Mutating a nanobody against flagellar protein FliT

The target is flagellar protein FliT from Pseudoalteromonas.

Target sequence: MVDIDGLFVKLDDATKAIEQEEYGKAQEGIVAISELLHAIEQHQWVEHQEKMVRFEQAFRTLLTQVAQAKEQTKDQLGTFRRNTGKLKAYRANL

Starting nanobody, numbered sequentially rather than by an antibody scheme: DVQLQASGGGSVQAGGSLRLSCVASQNILNMLSMGWYRQVPGSQRERVALIGIYTIDYAGSVEGRFTISRDNAKNSIYLQMNNLKPEDSAVYYCRALFLGVYWGQGTQVTVSS

A model of the two together, with the target as the first chain:
């Protein structure tokens, strides 16, 4: 079971890496977050719906910042867009 | 586009306290992070305190003495600076990260021995 509050901590860590211009470290954090998003169980999406909507907004902003800095980040943004489709579809079925 | 307006600087004796304020022109809930940096002439800006969505991070030299906080209703962050030392003297800048990096104007803090 994924620690949802831990996702926000990882997002903040990746944000700090961007602020320190450590884009490789930020990219590693993005990959880790993406893997955790795939591991979230359906009951967690329901239980934490409001937090997950807020997380999605912040993660999109983070990916946009990194995408503007490096070309490798474009692949991670494409992966994130596919994963957020699951979140939107799940929200629509509630 | 985010505009930031910092205030609260001034002069105090060592051991004293000051509180800096920074007002943002849009909802600070949209920011990935906000925080305070400081700069002494001839040096690079250094991070003092950052507030992310969930976590707070301090430079080691200020940890335990400085406290960053956020008031979402006032679109503001604050830096409470206690037990000030002469080495804390600098121009303090408010910073936000959103779809870019945004800086406020500096506010001077001067700590006398």
């Amino acid at each position: 079971m994924v620690d949802i509050d831990g996702l926000f901590v990882k997002l903040d860590d990746a944000t700090k890496a961007i602020e320190q211009e450590e884009y490789g470290k930020a990219q590693e954090g993005i990959v880790a977050i993406s893997e955790l998003l795939h591991a979230i169980e359906q009951h967690q999406w329901v239980e934490h719906q409001e937090k997950m909507v807020r997380f999605e907004q912040a993660f999109r902003t983070l990916l946009t910042q990194v995408a503007q800095a490096k070309e490798q980040t474009k692949d991670q943004l494409g992966t994130f867009r596919r994963n957020t489709g699951k979140l939107k579809a799940y929200r629509a079925n509630l | 586009d985010v505009q930031l307006q910092a205030s609260g600087g001034g002069s105090v004796q060592a051991g004293g306290s000051l509180r800096l304020s920074c007002v943002a022109s849009q909802n600070i809930l949209n920011m990935l992070s906000m925080g305070w940096y400081r700069q002494v002439p001839g040096s690079q800006r250094e991070r003092v305190a950052l507030i992310g969505i969930y976590t707070i991070d301090y430079a080691g030299s200020v940890e335990g003495r400085f406290t960053i906080s956020r008031d979402n209703a006032k679109n503001s962050i604050y830096l409470q600076m206690n037990n000030l030392k002469p080495e804390d003297s600098a121009v303090y800048y408010c910073r936000a990260l959103f779809l870019g990096v945004y800086w406020g104007q500096g506010t001077q803090v001067t700590v006398s021995s």

All structures and binding effects here are computed predictions, and experiments might show something different.

The first design changes the binder's CDR3 with Arg95 to Trp and Leu97 to Tyr. Arg95 forms a salt bridge with target Glu19, while Leu97 only grazes target Thr15, Glu19 and Gln65. The predicted effect on affinity is strongly detrimental, so the starting nanobody remains the parent, the best design so far and the one we mutate next. The variant has no reliable placement. Losing the charge pair is a plausible cause, though the two mutations cannot be separated.

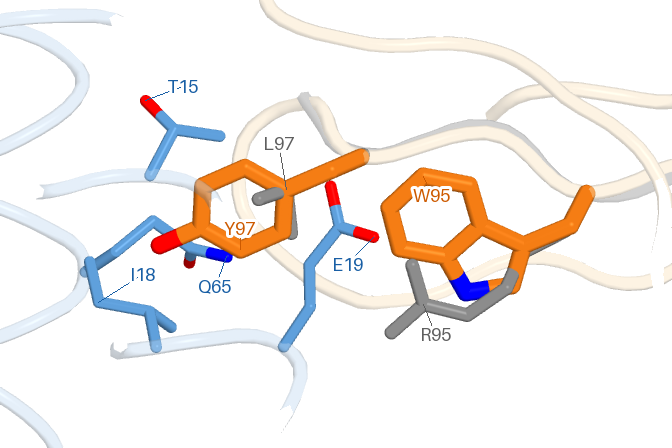
Leu97 to Tyr and Arg95 to Trp overlaid on the parent's pose, with old side chains gray, new ones orange, and target Thr15, Ile18, Glu19 and Gln65 blue. Dashes in these pictures mark polar contacts in a single prediction; a bond that most other predictions lack is treated as absent in the text.

Next is Gly52 to Ser in the binder's CDR2, where the glycine just reaches target Asp12. Compared with the parent, it produces roughly equivalent predicted binding and is not kept. The serine rests against Asp12, and binder Thr55 gains a hydrogen bond to target Lys16. These polar contacts may only repay the cost of displacing water.

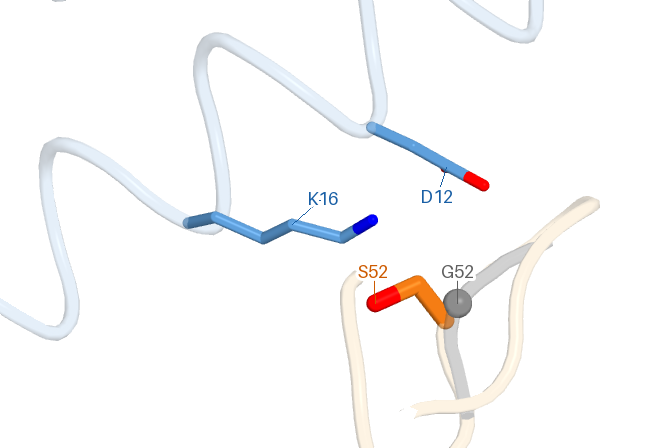
Gly52 to Ser, with target Asp12 and Lys16.

Binder Tyr54, also in CDR2, lies against target Asp5 and Phe8, hydrogen bonding to Asp5 and, through its backbone, to Asp12. The variant Tyr54 to Trp shows a large loss in predicted affinity. Its binding geometry is uncertain, but the bigger indole may not fit where a single ring does.

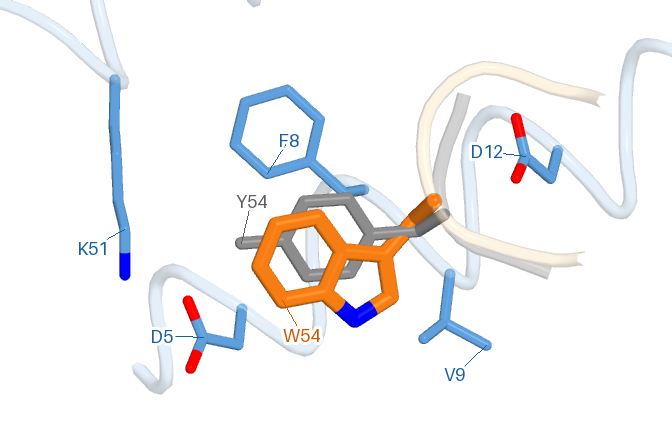
Tyr54 to Trp, with target Asp5, Phe8, Val9 and Asp12.

The next design pairs Leu32 to Tyr in CDR1 with Thr55 to Ser in CDR2. Leu32 sits against target Ala58, Thr61 and Leu62. Thr55 touches target Val9 and Asp12, with side-chain and backbone hydrogen bonds to the latter. The expected effect on affinity is detrimental, and no dependable pose emerges. Tyrosine may crowd the leucine's site, and serine gives up a methyl group, so either could contribute.

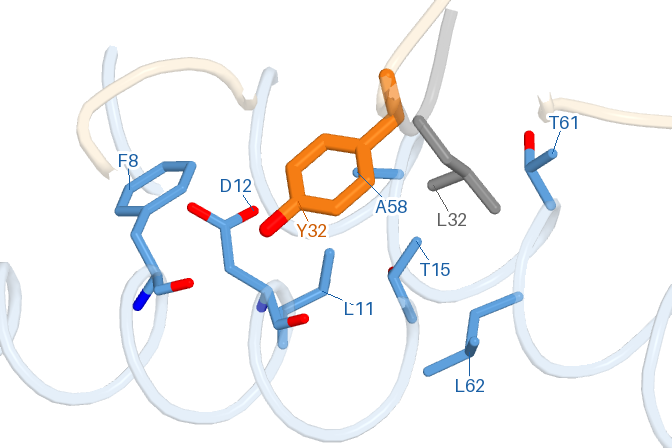
Leu32 to Tyr on the parent's pose, with target Thr15, Ala58, Thr61 and Leu62.

Thr55 to Arg replaces only that binder threonine, with its hydrogen bonds to target Asp12. Relative to the parent, it produces much looser predicted binding. The complex cannot be modelled with confidence. Although arginine complements the aspartate's charge, it is probably too long to reproduce a close hydroxyl contact.

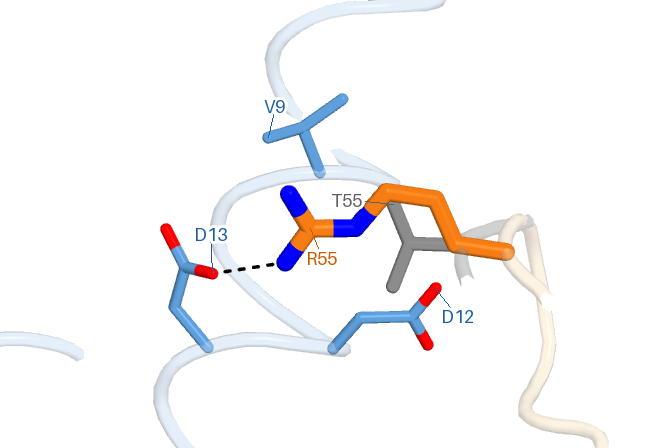
Thr55 to Arg, with target Val9, Asp12 and Asp13.

Leu32 to Lys puts a charge where the binder meets target Ala58, Thr61 and Leu62. This variant shows a large loss in computed affinity and has no settled pose. The patch is largely nonpolar, and burying an amino group there without a partner is likely to be costly.

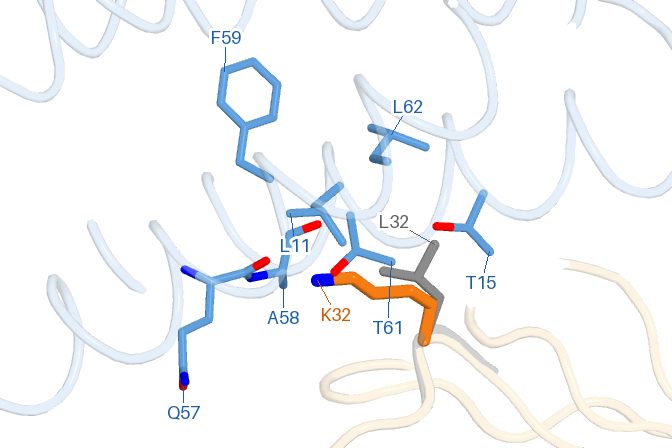
Leu32 to Lys on the parent's pose, with target Ala58, Thr61 and Leu62.

Ser33 to His alters the neighboring CDR1 residue, which hydrogen bonds to target Glu19. The predicted effect is severely detrimental. There is no trustworthy structure to inspect, but an imidazole may be too bulky to make the bond from where the serine does.

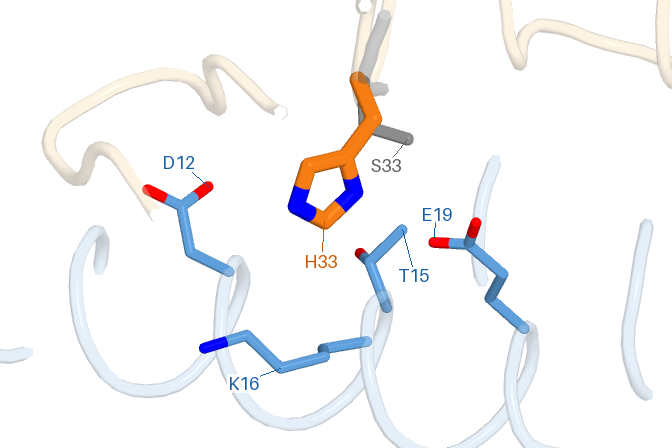
Ser33 to His, with target Asp12, Thr15, Lys16 and Glu19.

Still on the starting nanobody, Asn30 to Arg in CDR1 comes together with Ile53 to Gln in CDR2. Asn30 has no consistent contact, while Ile53 leans on target Phe8 and makes a backbone hydrogen bond to Asp12. The pair produces tighter predicted binding, and this design becomes the parent. Gln53 keeps those contacts, reaches target Ala58, and adds side-chain and backbone hydrogen bonds with target Arg54. Arg30 merely brushes target Thr61. Binder Leu32 and Leu50 ease off target Ala58 and Glu19, respectively. Glutamine's ability to pack while offering a polar tip could explain the gain, but neither mutation is tested alone.

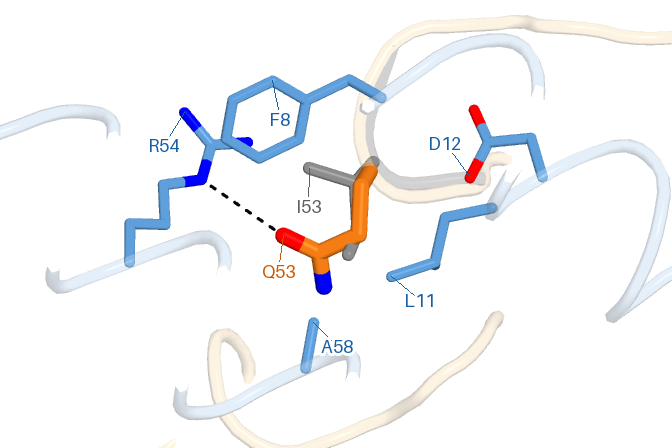
Ile53 to Gln, with target Phe8, Leu11, Asp12, Arg54 and Ala58.

On this parent, Leu32 to Tyr is tried by itself, replacing a binder leucine that contacts target Thr61 and Leu62. The variant shows a large loss in predicted affinity. It finds no convincing placement, which suggests that the long, rigid phenol fits poorly against this helix.

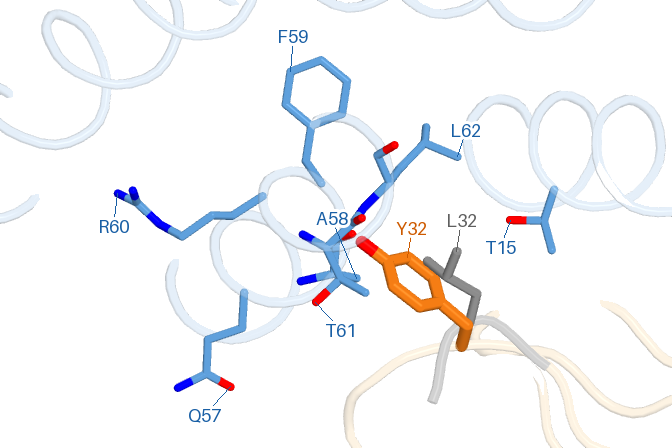
Leu32 to Tyr overlaid on the parent's pose, with target Ala58, Thr61 and Leu62.

Gln53 to Lys changes the binder residue that now touches target Phe8 and Ala58 and bonds to Asp12 and Arg54. The modelled effect on affinity is strongly detrimental, with the pose left in doubt. Lysine cannot accept a hydrogen bond as the amide can, and its charge probably repels Arg54.

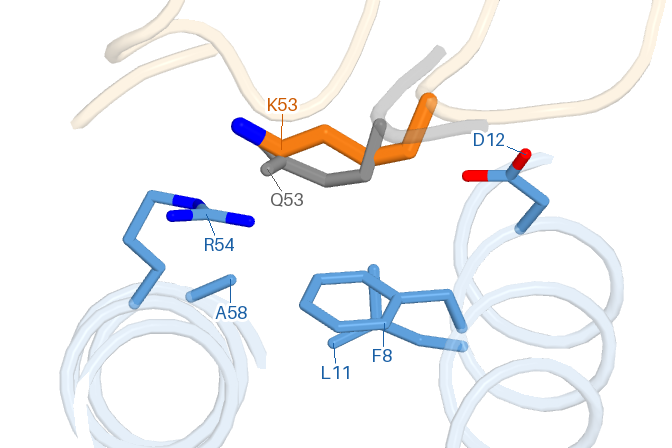
Gln53 to Lys, with target Phe8, Asp12, Arg54 and Ala58.

In CDR3, binder Leu97 now rests against target Glu19. Leu97 to Lys, compared with the parent, produces looser predicted binding. The lysine lies along target Thr15 and Glu19 and hydrogen bonds to Gln65, and CDR1 gains some packing. However, binder Ser33 loses its bond to Glu19, and binder Gly100 its backbone bond to Gln65. The lysine may disturb the polar network around Glu19 more than its own contacts are worth.

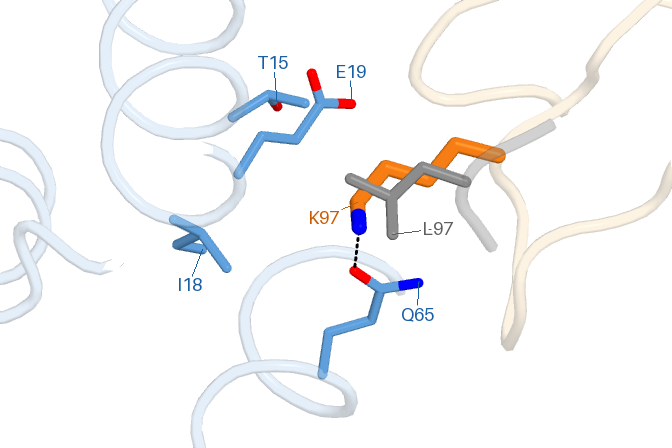
Leu97 to Lys, with target Thr15, Ile18, Glu19 and Gln65.

Another design combines binder Leu32 to Asp, against target Thr61 and Leu62, with Leu50 to Ala in CDR2, at the fringe of target Glu19. It shows a large loss in expected affinity and cannot be placed reliably. A carboxylate on a nonpolar patch is a reasonable suspect, although trimming Leu50 may also matter.

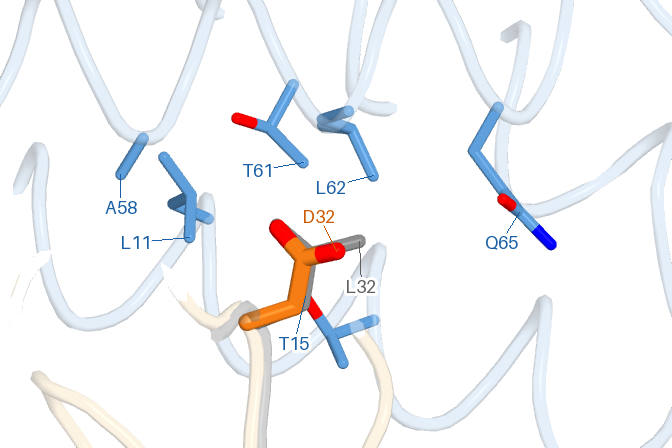
Leu32 to Asp on the parent's pose, with target Leu11, Thr15, Thr61 and Leu62.

Gly100 to Asn adds a side chain where the CDR3 backbone hydrogen bonds to target Gln65. The predicted effect on affinity is beneficial, and the mutation is carried forward. Asn100 gives up that bond and only skims target Gln68, while binder Leu97 settles against Gln65. The loop may sit a little differently, but the contacts do not really explain the gain.

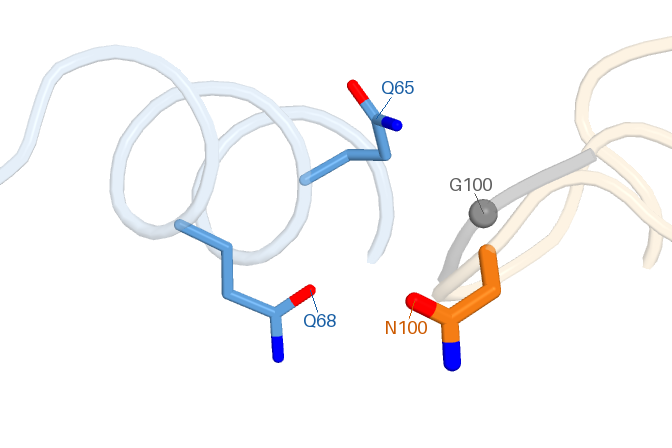
Gly100 to Asn, with target Gln65 and Gln68.

Arg95 to Asn puts a short, neutral residue in place of the binder's salt-bridge partner for target Glu19. Against the new parent, it produces far looser predicted binding. Asn95 makes no lasting contact, and the nanobody adopts a different pose, suggesting that the salt bridge helps set its orientation.

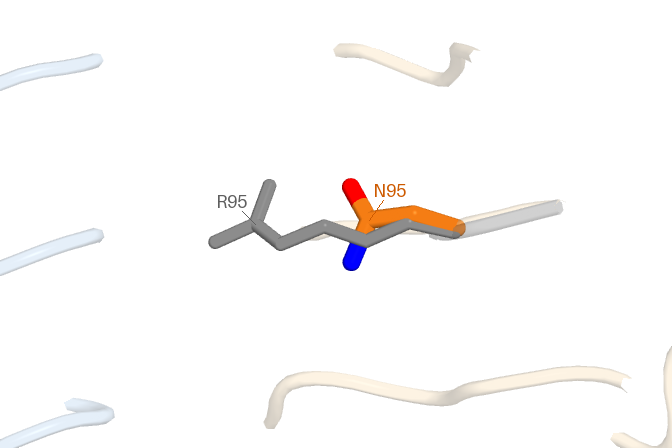
Arg95 to Asn, with the parent laid onto the variant's pose and no target residue near enough to draw.

Tyr54 to Phe in CDR2 is next, along with Phe98 to Leu in CDR3. Tyr54 contacts target Phe8 and bonds to Asp5 and Asp12, and Phe98 covers target Thr61. The variant shows a loss in predicted affinity. Phe54 keeps its packing and backbone bond and reaches target Val9, but has no hydroxyl for Asp5. Leu98 hardly reaches Thr61 or target Gln65, and binder Leu97 loses its packing on Gln65. Thinner CDR3 packing may outweigh small gains elsewhere, though the two mutations are confounded.

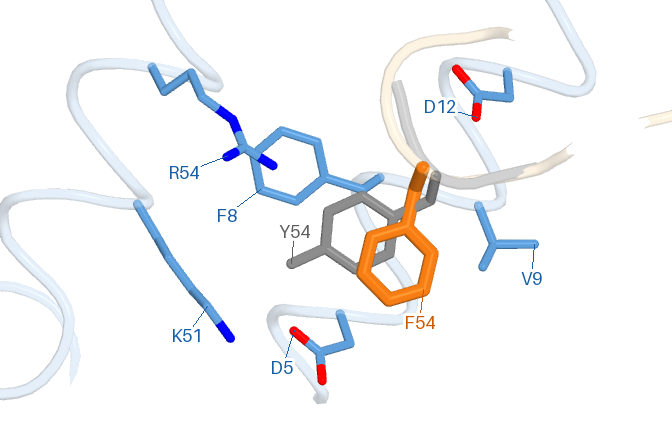
Tyr54 to Phe, with target Asp5, Phe8, Val9 and Asp12.

Gly52 to Tyr places a large ring where the binder has only glancing contact with target Asp12. The computed effect on affinity is beneficial, making this the parent. Tyr52 stretches across target Asp12, Thr15, Lys16 and Glu19 and hydrogen bonds to Glu19, apparently filling a space that serine is too small to span. In CDR1, Leu29 now meets target Arg54, Leu32 meets target Thr15, and the Arg30 backbone bonds to target Thr61. Binder Leu97 comes off target Gln65, and binder Tyr54 loses its bond to target Asp5, so neither contact seems essential.

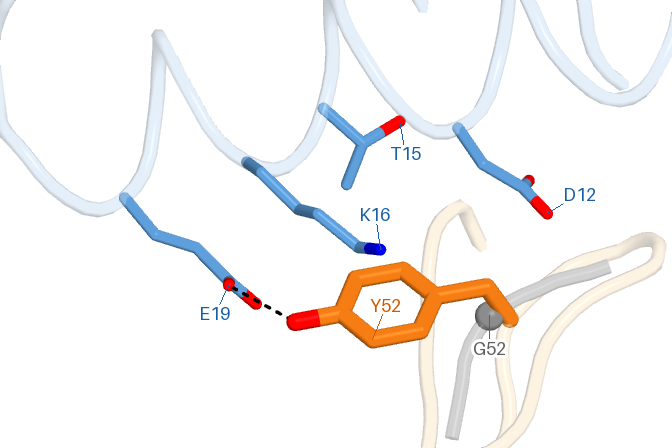
Gly52 to Tyr, with target Asp12, Thr15, Lys16 and Glu19.

With Tyr52 also engaging target Glu19, Arg95 to Ser replaces the binder's salt-bridging side chain with a small hydroxyl. This produces much weaker predicted binding than the parent, and no well-defined pose. As with asparagine, a short neutral residue seems unable to stand in for arginine's reach and charge.

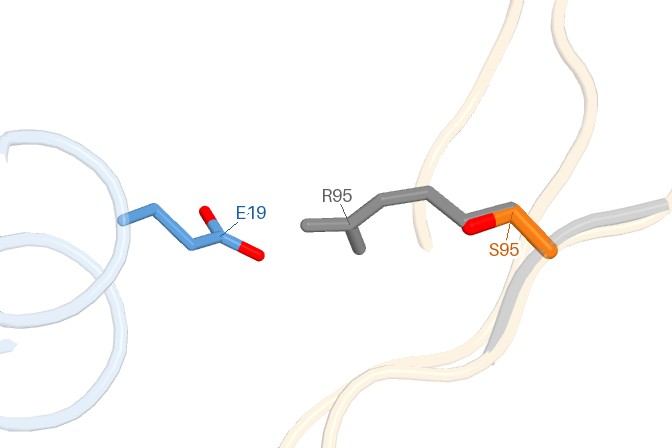
Arg95 to Ser on the parent's pose, with target Glu19.

Binder Leu32 now nestles among target Thr15, Thr61 and Leu62. The variant Leu32 to Phe shows a large loss in modelled affinity. The ring keeps those neighbors and adds target Leu11 and Gln65, and binder Thr55 gains a bond to target Lys16. Yet binder Arg30 loses its backbone bond to Thr61, and binder Gln53 leaves target Ala58. The extra bulk probably wedges nearby residues away, so touching more of the target need not mean fitting it better.

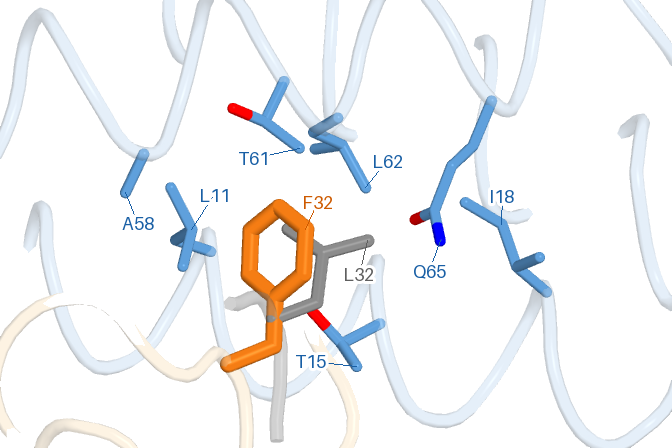
Leu32 to Phe, with target Leu11, Thr15, Thr61, Leu62 and Gln65.

Leu32 to Tyr is then made on the same parent, at the same site among target Thr15, Thr61 and Leu62. The predicted effect is strongly detrimental, and the pose is unresolved. Tyrosine presumably shares phenylalanine's crowding and adds a hydroxyl that is hard to bury.

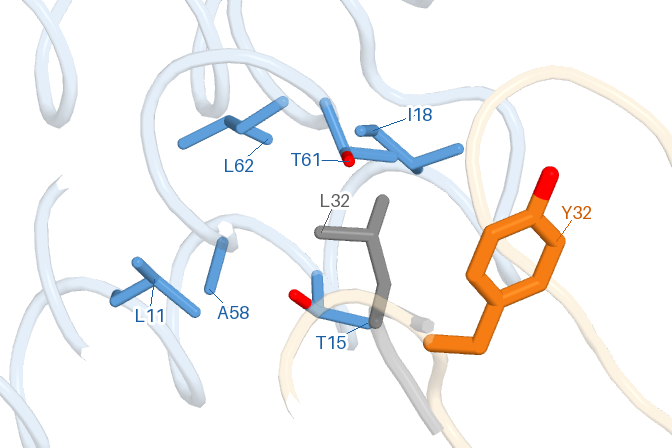
Leu32 to Tyr on the parent's pose, with target Leu11, Thr15, Thr61 and Leu62.

The best design overall carries Asn30 to Arg, Gly52 to Tyr, Ile53 to Gln and Gly100 to Asn. Its interface is confidently modelled, and it is predicted to bind far better than the starting nanobody.

Final sequence: DVQLQASGGGSVQAGGSLRLSCVASQNILRMLSMGWYRQVPGSQRERVALIYQYTIDYAGSVEGRFTISRDNAKNSIYLQMNNLKPEDSAVYYCRALFLNVYWGQGTQVTVSS

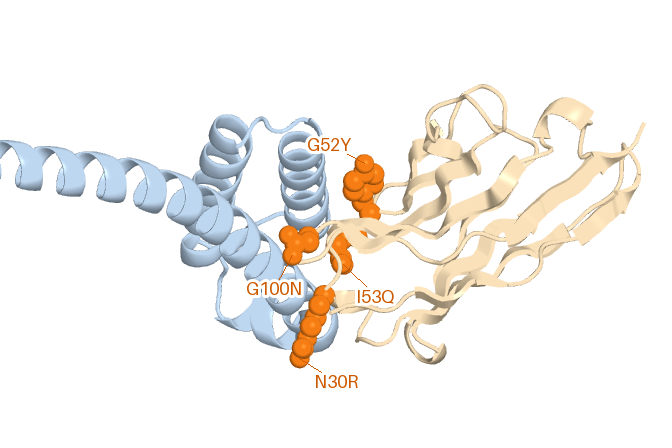
The whole final complex, with the target pale blue, the binder pale orange, and side chains that differ from the start as orange spheres.

The predictions favor a binder that follows the target's helical face from Asp5 to Glu19 and satisfies its charged groups. Target Glu19 takes a salt bridge from binder Arg95 and hydrogen bonds from a small Ser33 and a space-filling Tyr52. Target Asp12 is held by the CDR2 backbone and the Thr55 hydroxyl, while target Lys16 pairs with binder Asp57, which was never varied. Binder Tyr54 supplies a single aromatic ring over target Phe8.

Along the target's other helical stretch, the predictions favor a medium aliphatic side chain, binder Leu32, against Thr61 and Leu62, and a neutral polar one, binder Gln53, beside Arg54, though its gain came jointly with Arg30. Binder Phe98 and Leu99 cover target Thr61 and Thr64, and asparagine is preferred to glycine at binder position 100 for unclear reasons. The changes to avoid in the binder are charged or aromatic residues at 32, bulkier replacements at 33, 54 and 55, lysine at 53 or 97, and loss of the arginine at 95.